# Redesigning a minibinder against methyltransferase type 11

The target is a bacterial methyltransferase type 11.

Target sequence: MRLEKNGLPANYFKRYDESDDRGFYLYPRLTAHIDDAASAATSQLFRELLPPGGRILDLMSSFVSHMPPEIAYDEVIGLGLNEEEMRNNAQLNACVIHDLNKQPRLPFDDASFDGAVCTVSVQYLTRPIEVFAEVGRVLRPGSPFIVTFSNRCFPSKAVQIWVNTSDAQHSILVRRYFELASCFEEIVTLDRSPRRWLSDPLYAVVGVTERA

Starting binder: MEDEERIRQYAREADDLDAEYQPVMVRRVKGEPDPEAQERLIRKLEAALARYSGFPNYLVSFLEDMLRQARR

Predicted starting complex, target first:
């Protein structure tokens, strides 16, 4: 089904709670968000990598998109299930209610975005390779997709491979999503932990759509 | 306690190498590579791996991952 085409075992993406995700996201989940130091590190990464003045897709968006406040973007579009959180996210110009675990097809045209981000939520994708391929489709050539994650998750809704593996293995897994989506080059892994040995970590895997 | 000091030294050197690694990788993502900085980083990573070859794999893998990425 989802994963036979992409070369990863389908059981990687089983979850403890397979109930409809909309029920899980009806209430704000403040305990799952990253702390202020990790948020600042995320903003700094976006400052370095997202094109100013560009059209940016915030995948699986919520209360805050972590965009650096001093940089003007043409448009920041949120996509996710948390409608109330997205409506209260002052950094979004628009939002789209969309369940990527039911429909990985993105409701956007080819090559219509200059960058995309997925902040501390990749662990909840049950069809990640299809989603990454769709992100590649909607990004213009040479555009970054920045995926960040930490060591916290809701174990009931995170995919089993994520729950059962280490931080290093999480980075390897996310790199595989980029590779199997087959539309990214220059896939790099970065450790942006604010205090690598003292606080919650922040990791990134970044891919750039093929320039040719 | 000498083992503890060697681990602290390793962590400091690993942090210094990561500080060089970050801008090399960021420039590659932006399509603006710096081959001279990349080659210097590779040589420093290779030398560090030789110095710490006896360390546990979970520590050494941090440097090995950076080297693998820098060489790509």
């Amino acid at each position: 089904m989802r994963l036979e085409k992409n070369g990863l075992p389908a059981n990687y993406f089983k979850r403890y709670d397979e109930s409809d995700d909309r029920g899980f996201y009806l209430y704000p989940r403040l305990t799952a968000h990253i702390d202020d130091a990790a948020s600042a590190a995320t903003s700094q990464l976006f400052r370095e990598l997202l094109p100013p003045g560009g059209r940016i897709l915030d995948l699986m968006s919520s209360f805050v998109s972590h965009m650096p406040p001093e940089i003007a973007y043409d448009e920041v579009i949120g996509l996710g299930l948390n409608e109330e959180e997205m409506r209260n996210n002052a950094q979004l110009n628009a939002c789209v209610i969309h369940d990527l675990n039911k429909q990985p097809r993105l409701p956007f045209d080819d090559a219509s975005f200059d960058g995309a981000v997925c902040t501390v939520s990749v662990q909840y994708l049950t069809r990640p390779i299809e989603v990454f391929a769709e992100v590649g489709r909607v990004l213009r050539p040479g555009s970054p997709f920045i995926v960040t994650f930490s060591n916290r998750c809701f174990p009931s809704k995170a995919v089993q491979i994520w729950v059962n593996t280490s931080d290093a293995q999480h980075s390897i897994l996310v790199r595989r999503y980029f590779e199997l989506a087959s539309c990214f080059e220059e896939i790099v892994t970065l450790d942006r932990s604010p205090r690598r040995w003292l606080s919650d970590p922040l990791y990134a895997v970044v891919g750039v759509t093929e320039r040719a | 306690m000498e083992d503890e000091e060697r681990i602290r030294q390793y962590a400091r050197e690993a942090d210094d190498l990561d500080a060089e690694y970050q801008p090399v990788m960021v420039r590659r993502v932006k399509g603006e590579p710096d081959p001279e900085a990349q080659e210097r980083l590779i040589r420093k990573l290779e030398a560090a791996l030789a110095r710490y070859s006896g360390f546990p794999n979970y520590l050494v893998s941090f440097l090995e991952d950076m080297l693998r990425q820098a060489r790509r």

All structures and binding outcomes here are computed predictions, not measurements.

## 1. Q22I

Q22I is predicted to be a far weaker binder than the starting design, our first incumbent. On binder helix 1, Q22 lies against target L190 and R192 and hydrogen-bonds to R192 and the D191 backbone. Isoleucine's side chain can make neither bond, which may be why the variant cannot be placed reliably.

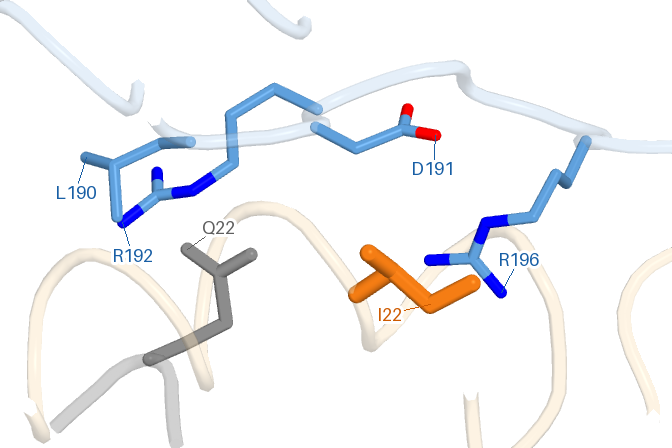
Q22I overlaid on the earlier pose near target L190, D191 and R192, with the old side chain gray, the new one orange and target residues blue. These views use one predicted model apiece and draw its polar contacts as dashes; the description keeps to bonds found in a majority of the models.

## 2. V26I and V29L

V26I with V29L is expected to render the binder more potent. Both helix 1 positions keep their nonpolar partners: target L49 for I26, and L49, V188, V206 and V208 for L29. The larger side chains probably fill this patch better, though their contributions cannot be separated. Position 29 loses a backbone hydrogen bond to target R211, while binder K30 gains one to the target's E48 backbone. Both changes carry forward.

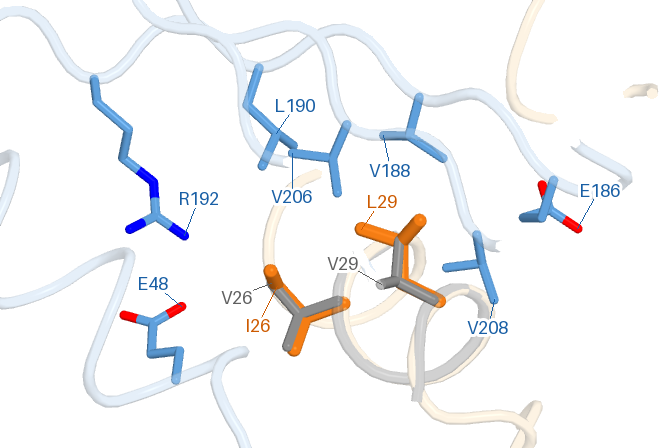
V26I and V29L near target E48, V188, V206 and V208.

## 3. D15V and L29V

With D15V and L29V, the modelled complex is less stable than the incumbent's. Binder D15, on helix 1, trades a salt bridge with target R196 for a valine that only grazes R195. V29 reaches the same partners as leucine, but with less bulk. Either change could be responsible.

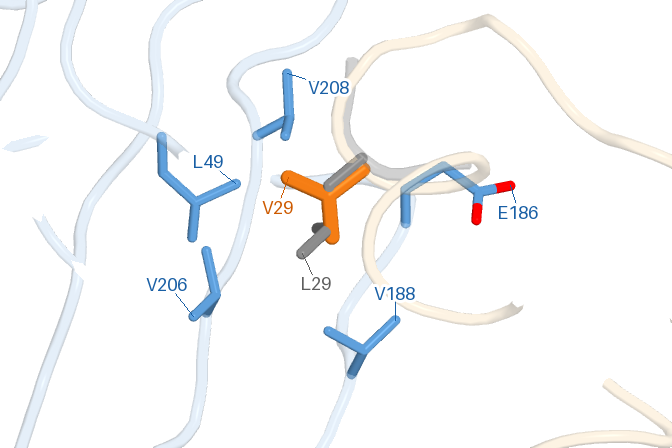
L29V among target L49, V188, V206 and V208.

## 4. D18Y

The D18Y variant looks like a much worse binder in the prediction. It removes another helix 1 salt bridge to target R196, and no dependable pose emerges. The aromatic ring may simply be too large for this site.

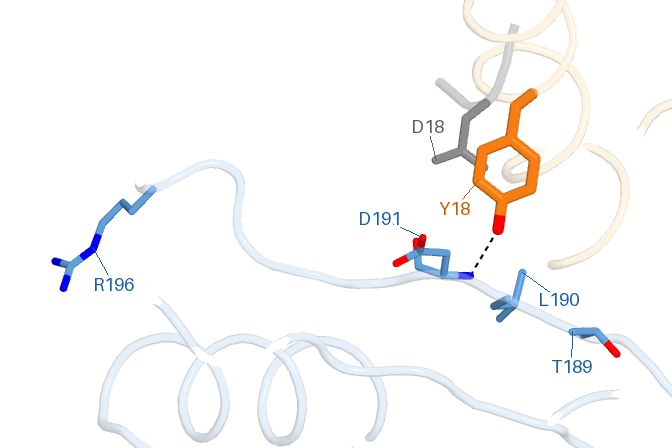
D18Y beside target T189, L190, D191 and R196.

## 5. L29F and F62M

L29F with F62M is predicted to leave the binder far less able to bind. In the incumbent, L29 occupies the nonpolar patch and F62, on helix 3, rests against target D191 and R196. Phenylalanine might overfill the patch, but with two changes and no trustworthy pose, that remains a guess.

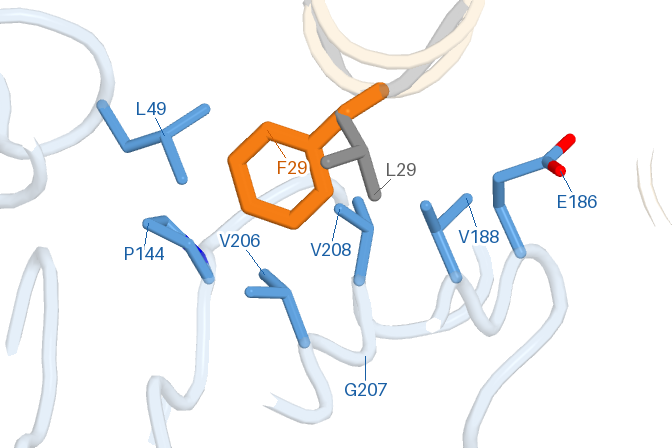
L29F overlaid on the earlier pose, among target L49, V188, V206 and V208.

## 6. D18N

D18N is computed to be a far stronger binder than the incumbent. The salt bridge to target R196 gives way to a hydrogen bond with the D191 backbone. Binder Y21 picks up target L190, while binder Q22 loses its packing but keeps its hydrogen bonds. Unlike aspartate, asparagine has a side-chain donor, which plausibly suits the target's strand backbone. N18 is kept.

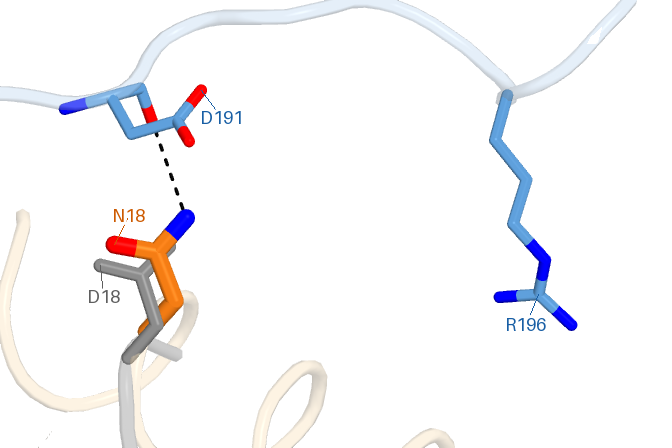
D18N with target D191 and R196.

## 7. Q22R

Q22R is expected to make the binder much less potent. The hydrogen bonds to target D191 and R192 disappear, and the new arginine lies against R192. Lost bonds and neighbouring positive charges probably outweigh the contacts gained by binder M25 and Q69.

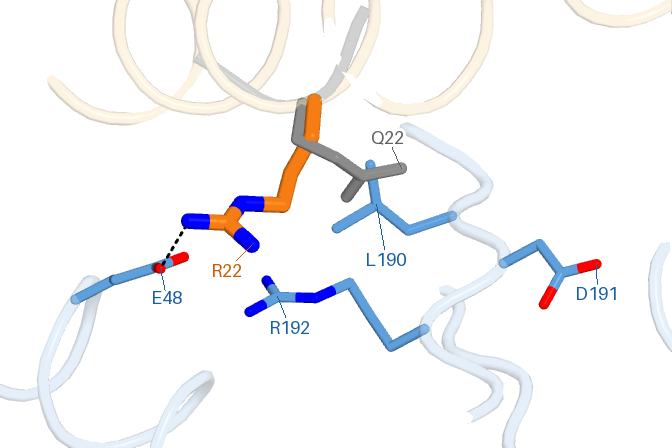
Q22R near target E48, L190, D191 and R192.

## 8. Y10N and Q22T

If the binder acquires Y10N and Q22T, the predicted complex is far less stable. Position 10, on helix 1, has no lasting target contact before or after. T22 touches target R192 but makes neither of glutamine's hydrogen bonds. Its shorter reach is the likelier culprit, although Y10N could affect the binder's own fold.

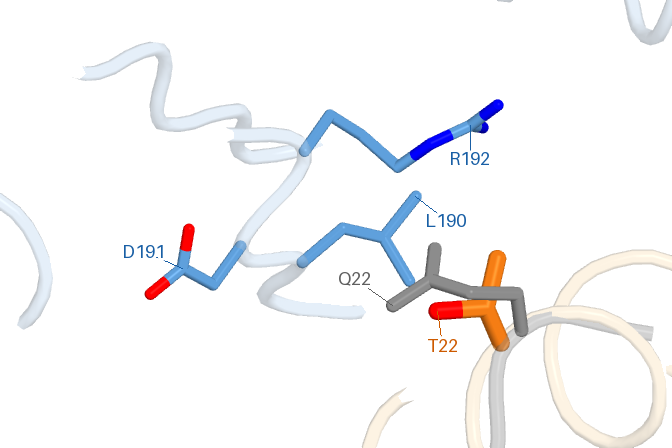
Q22T beside target L190, D191 and R192.

## 9. Y21F and F62H

The Y21F and F62H variant looks like a better binder when modelled. On helix 1, F21 stays against target L190 but gives up tyrosine's hydrogen bond to the T189 backbone. H62 meets target D191 as phenylalanine did. A polar ring may suit that acidic neighbour, but the contacts do not clearly explain the gain. The pair becomes part of the incumbent.

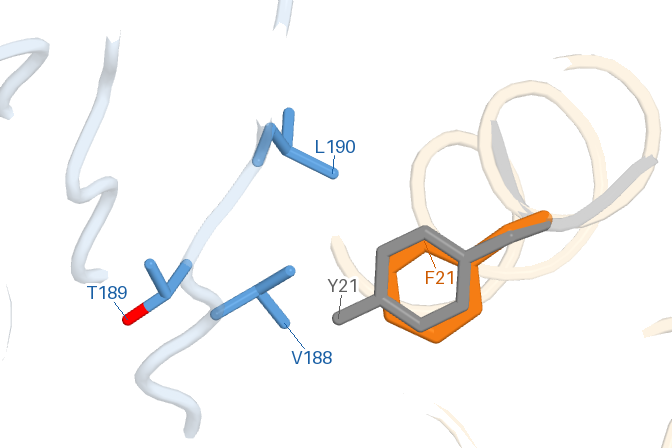
Y21F alongside target V188, T189 and L190.

## 10. N18D and R72E

N18D with R72E is computed to leave the binder much less able to bind. At the binder's C-terminus, E72 turns a like-charge encounter with target R175 into a salt bridge. However, D18 loses the hydrogen bond to the target's D191 backbone, and binder H62 also leaves D191. Given variant 6, reverting position 18 probably does the damage.

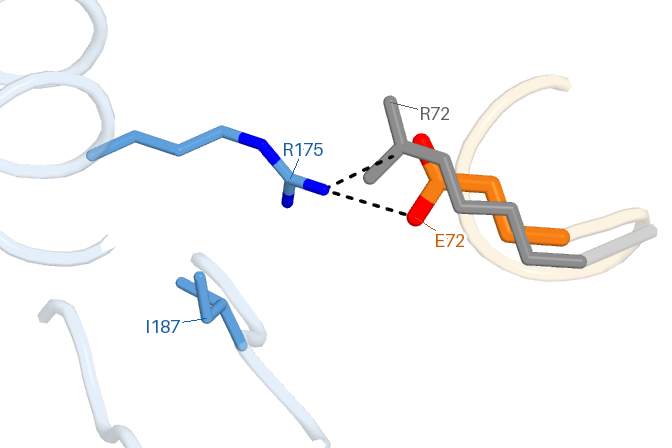
R72E near target R175 and I187.

## 11. M25R

M25R is predicted to be a much weaker binder. This helix 1 position still touches target V188, but binder I26 and L29 both lose target L49. A charge at the edge of the nonpolar patch seems to unsettle the neighbouring packing.

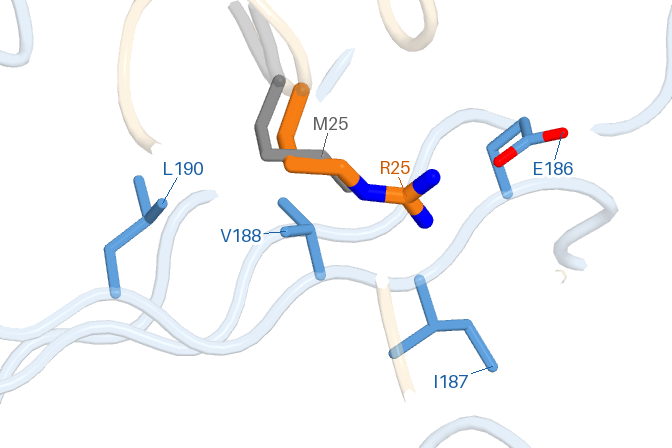
M25R beside target E186, V188 and L190.

## 12. N18V and G31P

N18V with G31P is expected to render the binder far less potent. V18 loses the bond to target D191 and finds no steady partner, while binder F21 and H62 lose their packing. In the loop after helix 1, P31 only brushes target R211, as glycine did. The missing amide is the natural suspect, though proline could also strain the loop.

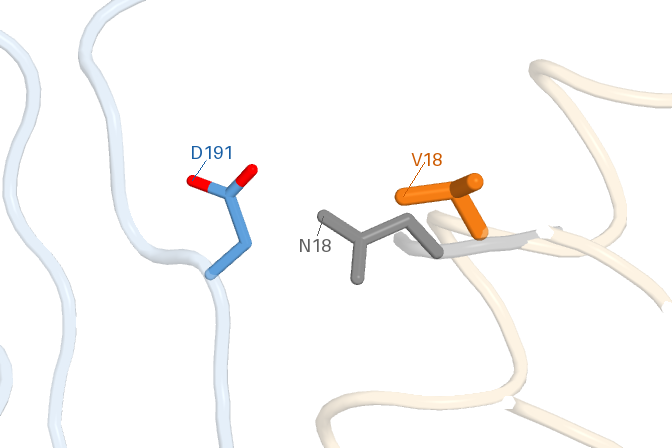
N18V next to target D191.

## 13. M25V and I26R

With M25V and I26R, the modelled complex is much less stable. V25 retains target V188, and R26 keeps target L49 while adding a salt bridge to E48, so the contacts alone do not explain the result. Valine may fill too little space, or arginine may fit poorly beside a nonpolar surface.

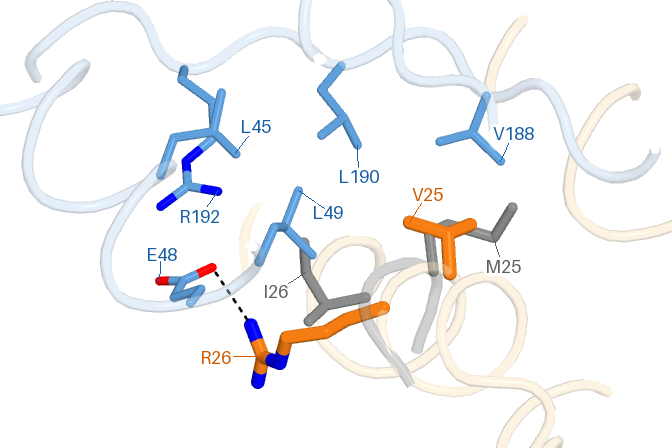
M25V and I26R near target E48, L49, V188 and L190.

## 14. K30R

The K30R variant looks neither better nor worse than the incumbent in the prediction. At the end of helix 1, either basic residue hydrogen-bonds to the target's E48 backbone. A salt bridge appears between binder D15 and target R196 without evident benefit, and K30 stays.

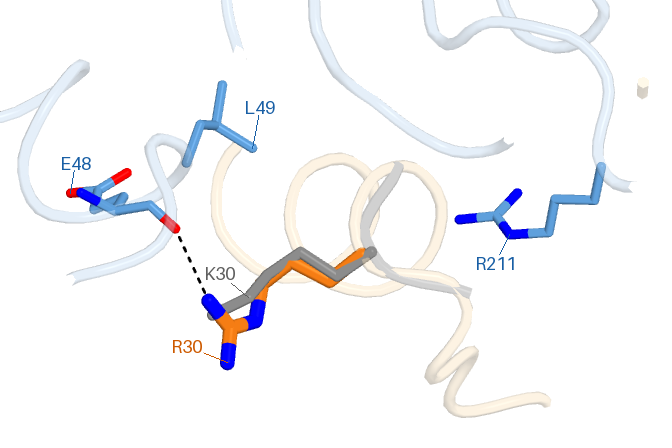
K30R with target E48, L49 and R211.

## 15. F21Y and L29H

F21Y with L29H is predicted to leave the binder far less able to bind, and its placement is uncertain. In the incumbent, F21 rests on target L190 and L29 sits among target L49, V188, V206 and V208. Earlier incumbents tolerate Y21, so suspicion falls mainly on putting polar histidine in that greasy site.

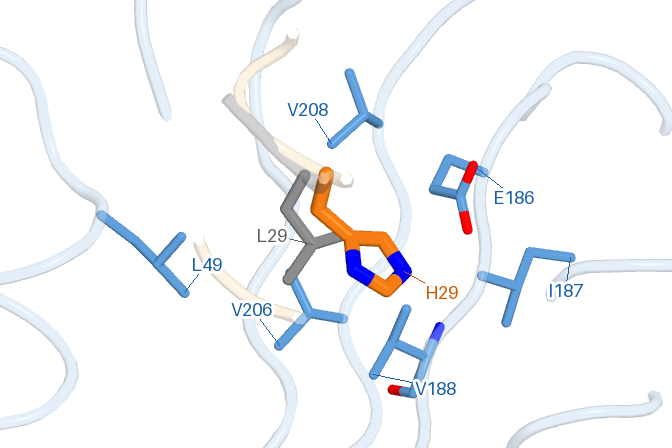
L29H overlaid on the earlier pose, near target L49, V188, V206 and V208.

## 16. Q22I and L29Y

Q22I with L29Y is computed to be a far weaker binder, again without a reliable pose. Q22I, already damaging alone in variant 1, removes the amide that bonds to target D191 and R192. Tyrosine may also crowd leucine's site, but its share is unknown.

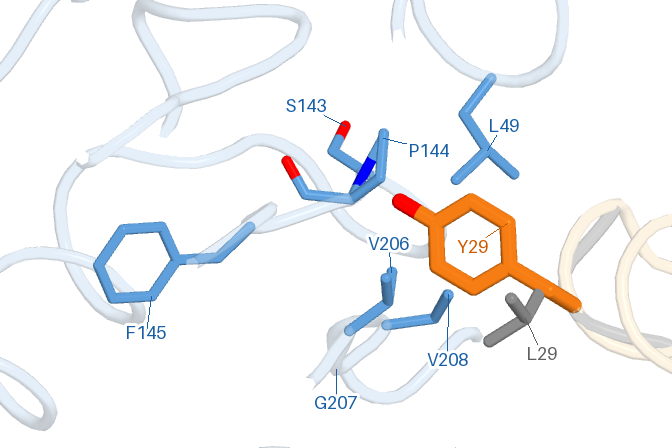
L29Y overlaid on the earlier pose, near target L49, P144, V206 and V208.

## 17. K30R and V60T

If the binder acquires K30R and V60T, the predicted complex is about as stable as before. R30 preserves the bond to the target's E48 backbone, and position 60, on helix 3, has no persistent target contact as either residue. Neither change is kept.

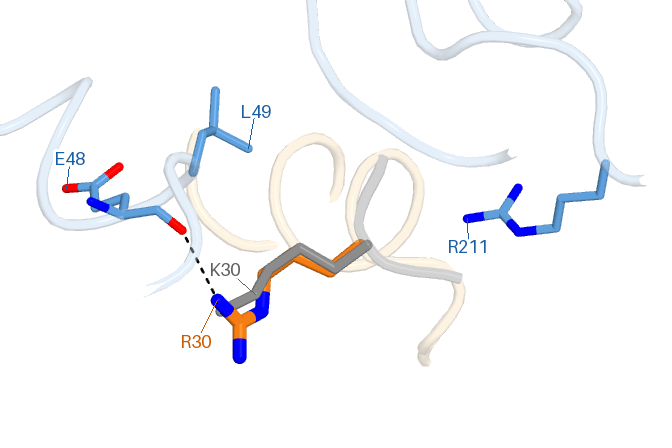
K30R beside target E48, L49 and R211.

## What this target wants

The best design is variant 9, carrying D18N, Y21F, V26I, V29L and F62H. It is predicted to bind far better than the start, with a confidently modelled interface.

Final binder: MEDEERIRQYAREADDLNAEFQPVMIRRLKGEPDPEAQERLIRKLEAALARYSGFPNYLVSHLEDMLRQARR

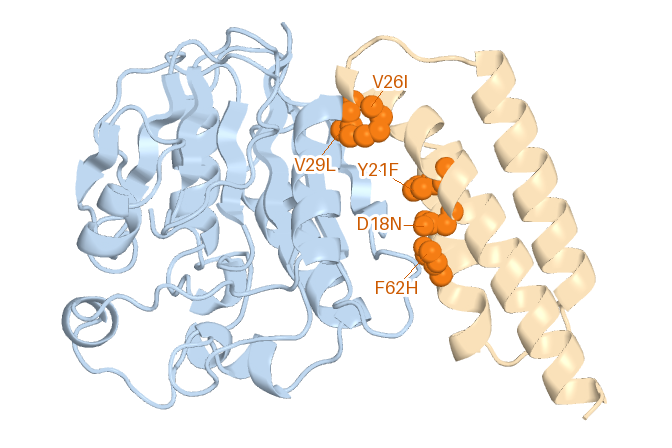
The final complex, with the target pale blue, the binder pale orange and side chains that differ from the start as orange spheres.

The predictions favor an interface carried by binder helix 1, with neutral amides at positions 18 and 22. Both hydrogen-bond to the target's D191 backbone, and Q22 also bonds to target R192. D18N is the only gain traced to a single change, and every variant replacing N18 or Q22 fares much worse.

Further along, they favor nonpolar side chains: binder F21 on target L190, M25 on target V188, I26 on target L49, and a medium-sized aliphatic residue, L29, among target L49, V188, V206 and V208. At the rim, binder D15 and R28 form salt bridges with target R195 and E186, respectively, and position 30 accepts lysine or arginine. Helix 3 adds H62 against target D191 and Q69 against target T189.

The predictions argue against arginine at binder positions 22 and 25. Rings at 29 and arginine at 26 also look best avoided, though that evidence comes only from paired changes. A new salt bridge is no guarantee of improvement, so preserving the amide hydrogen bonds and the nonpolar fit comes first.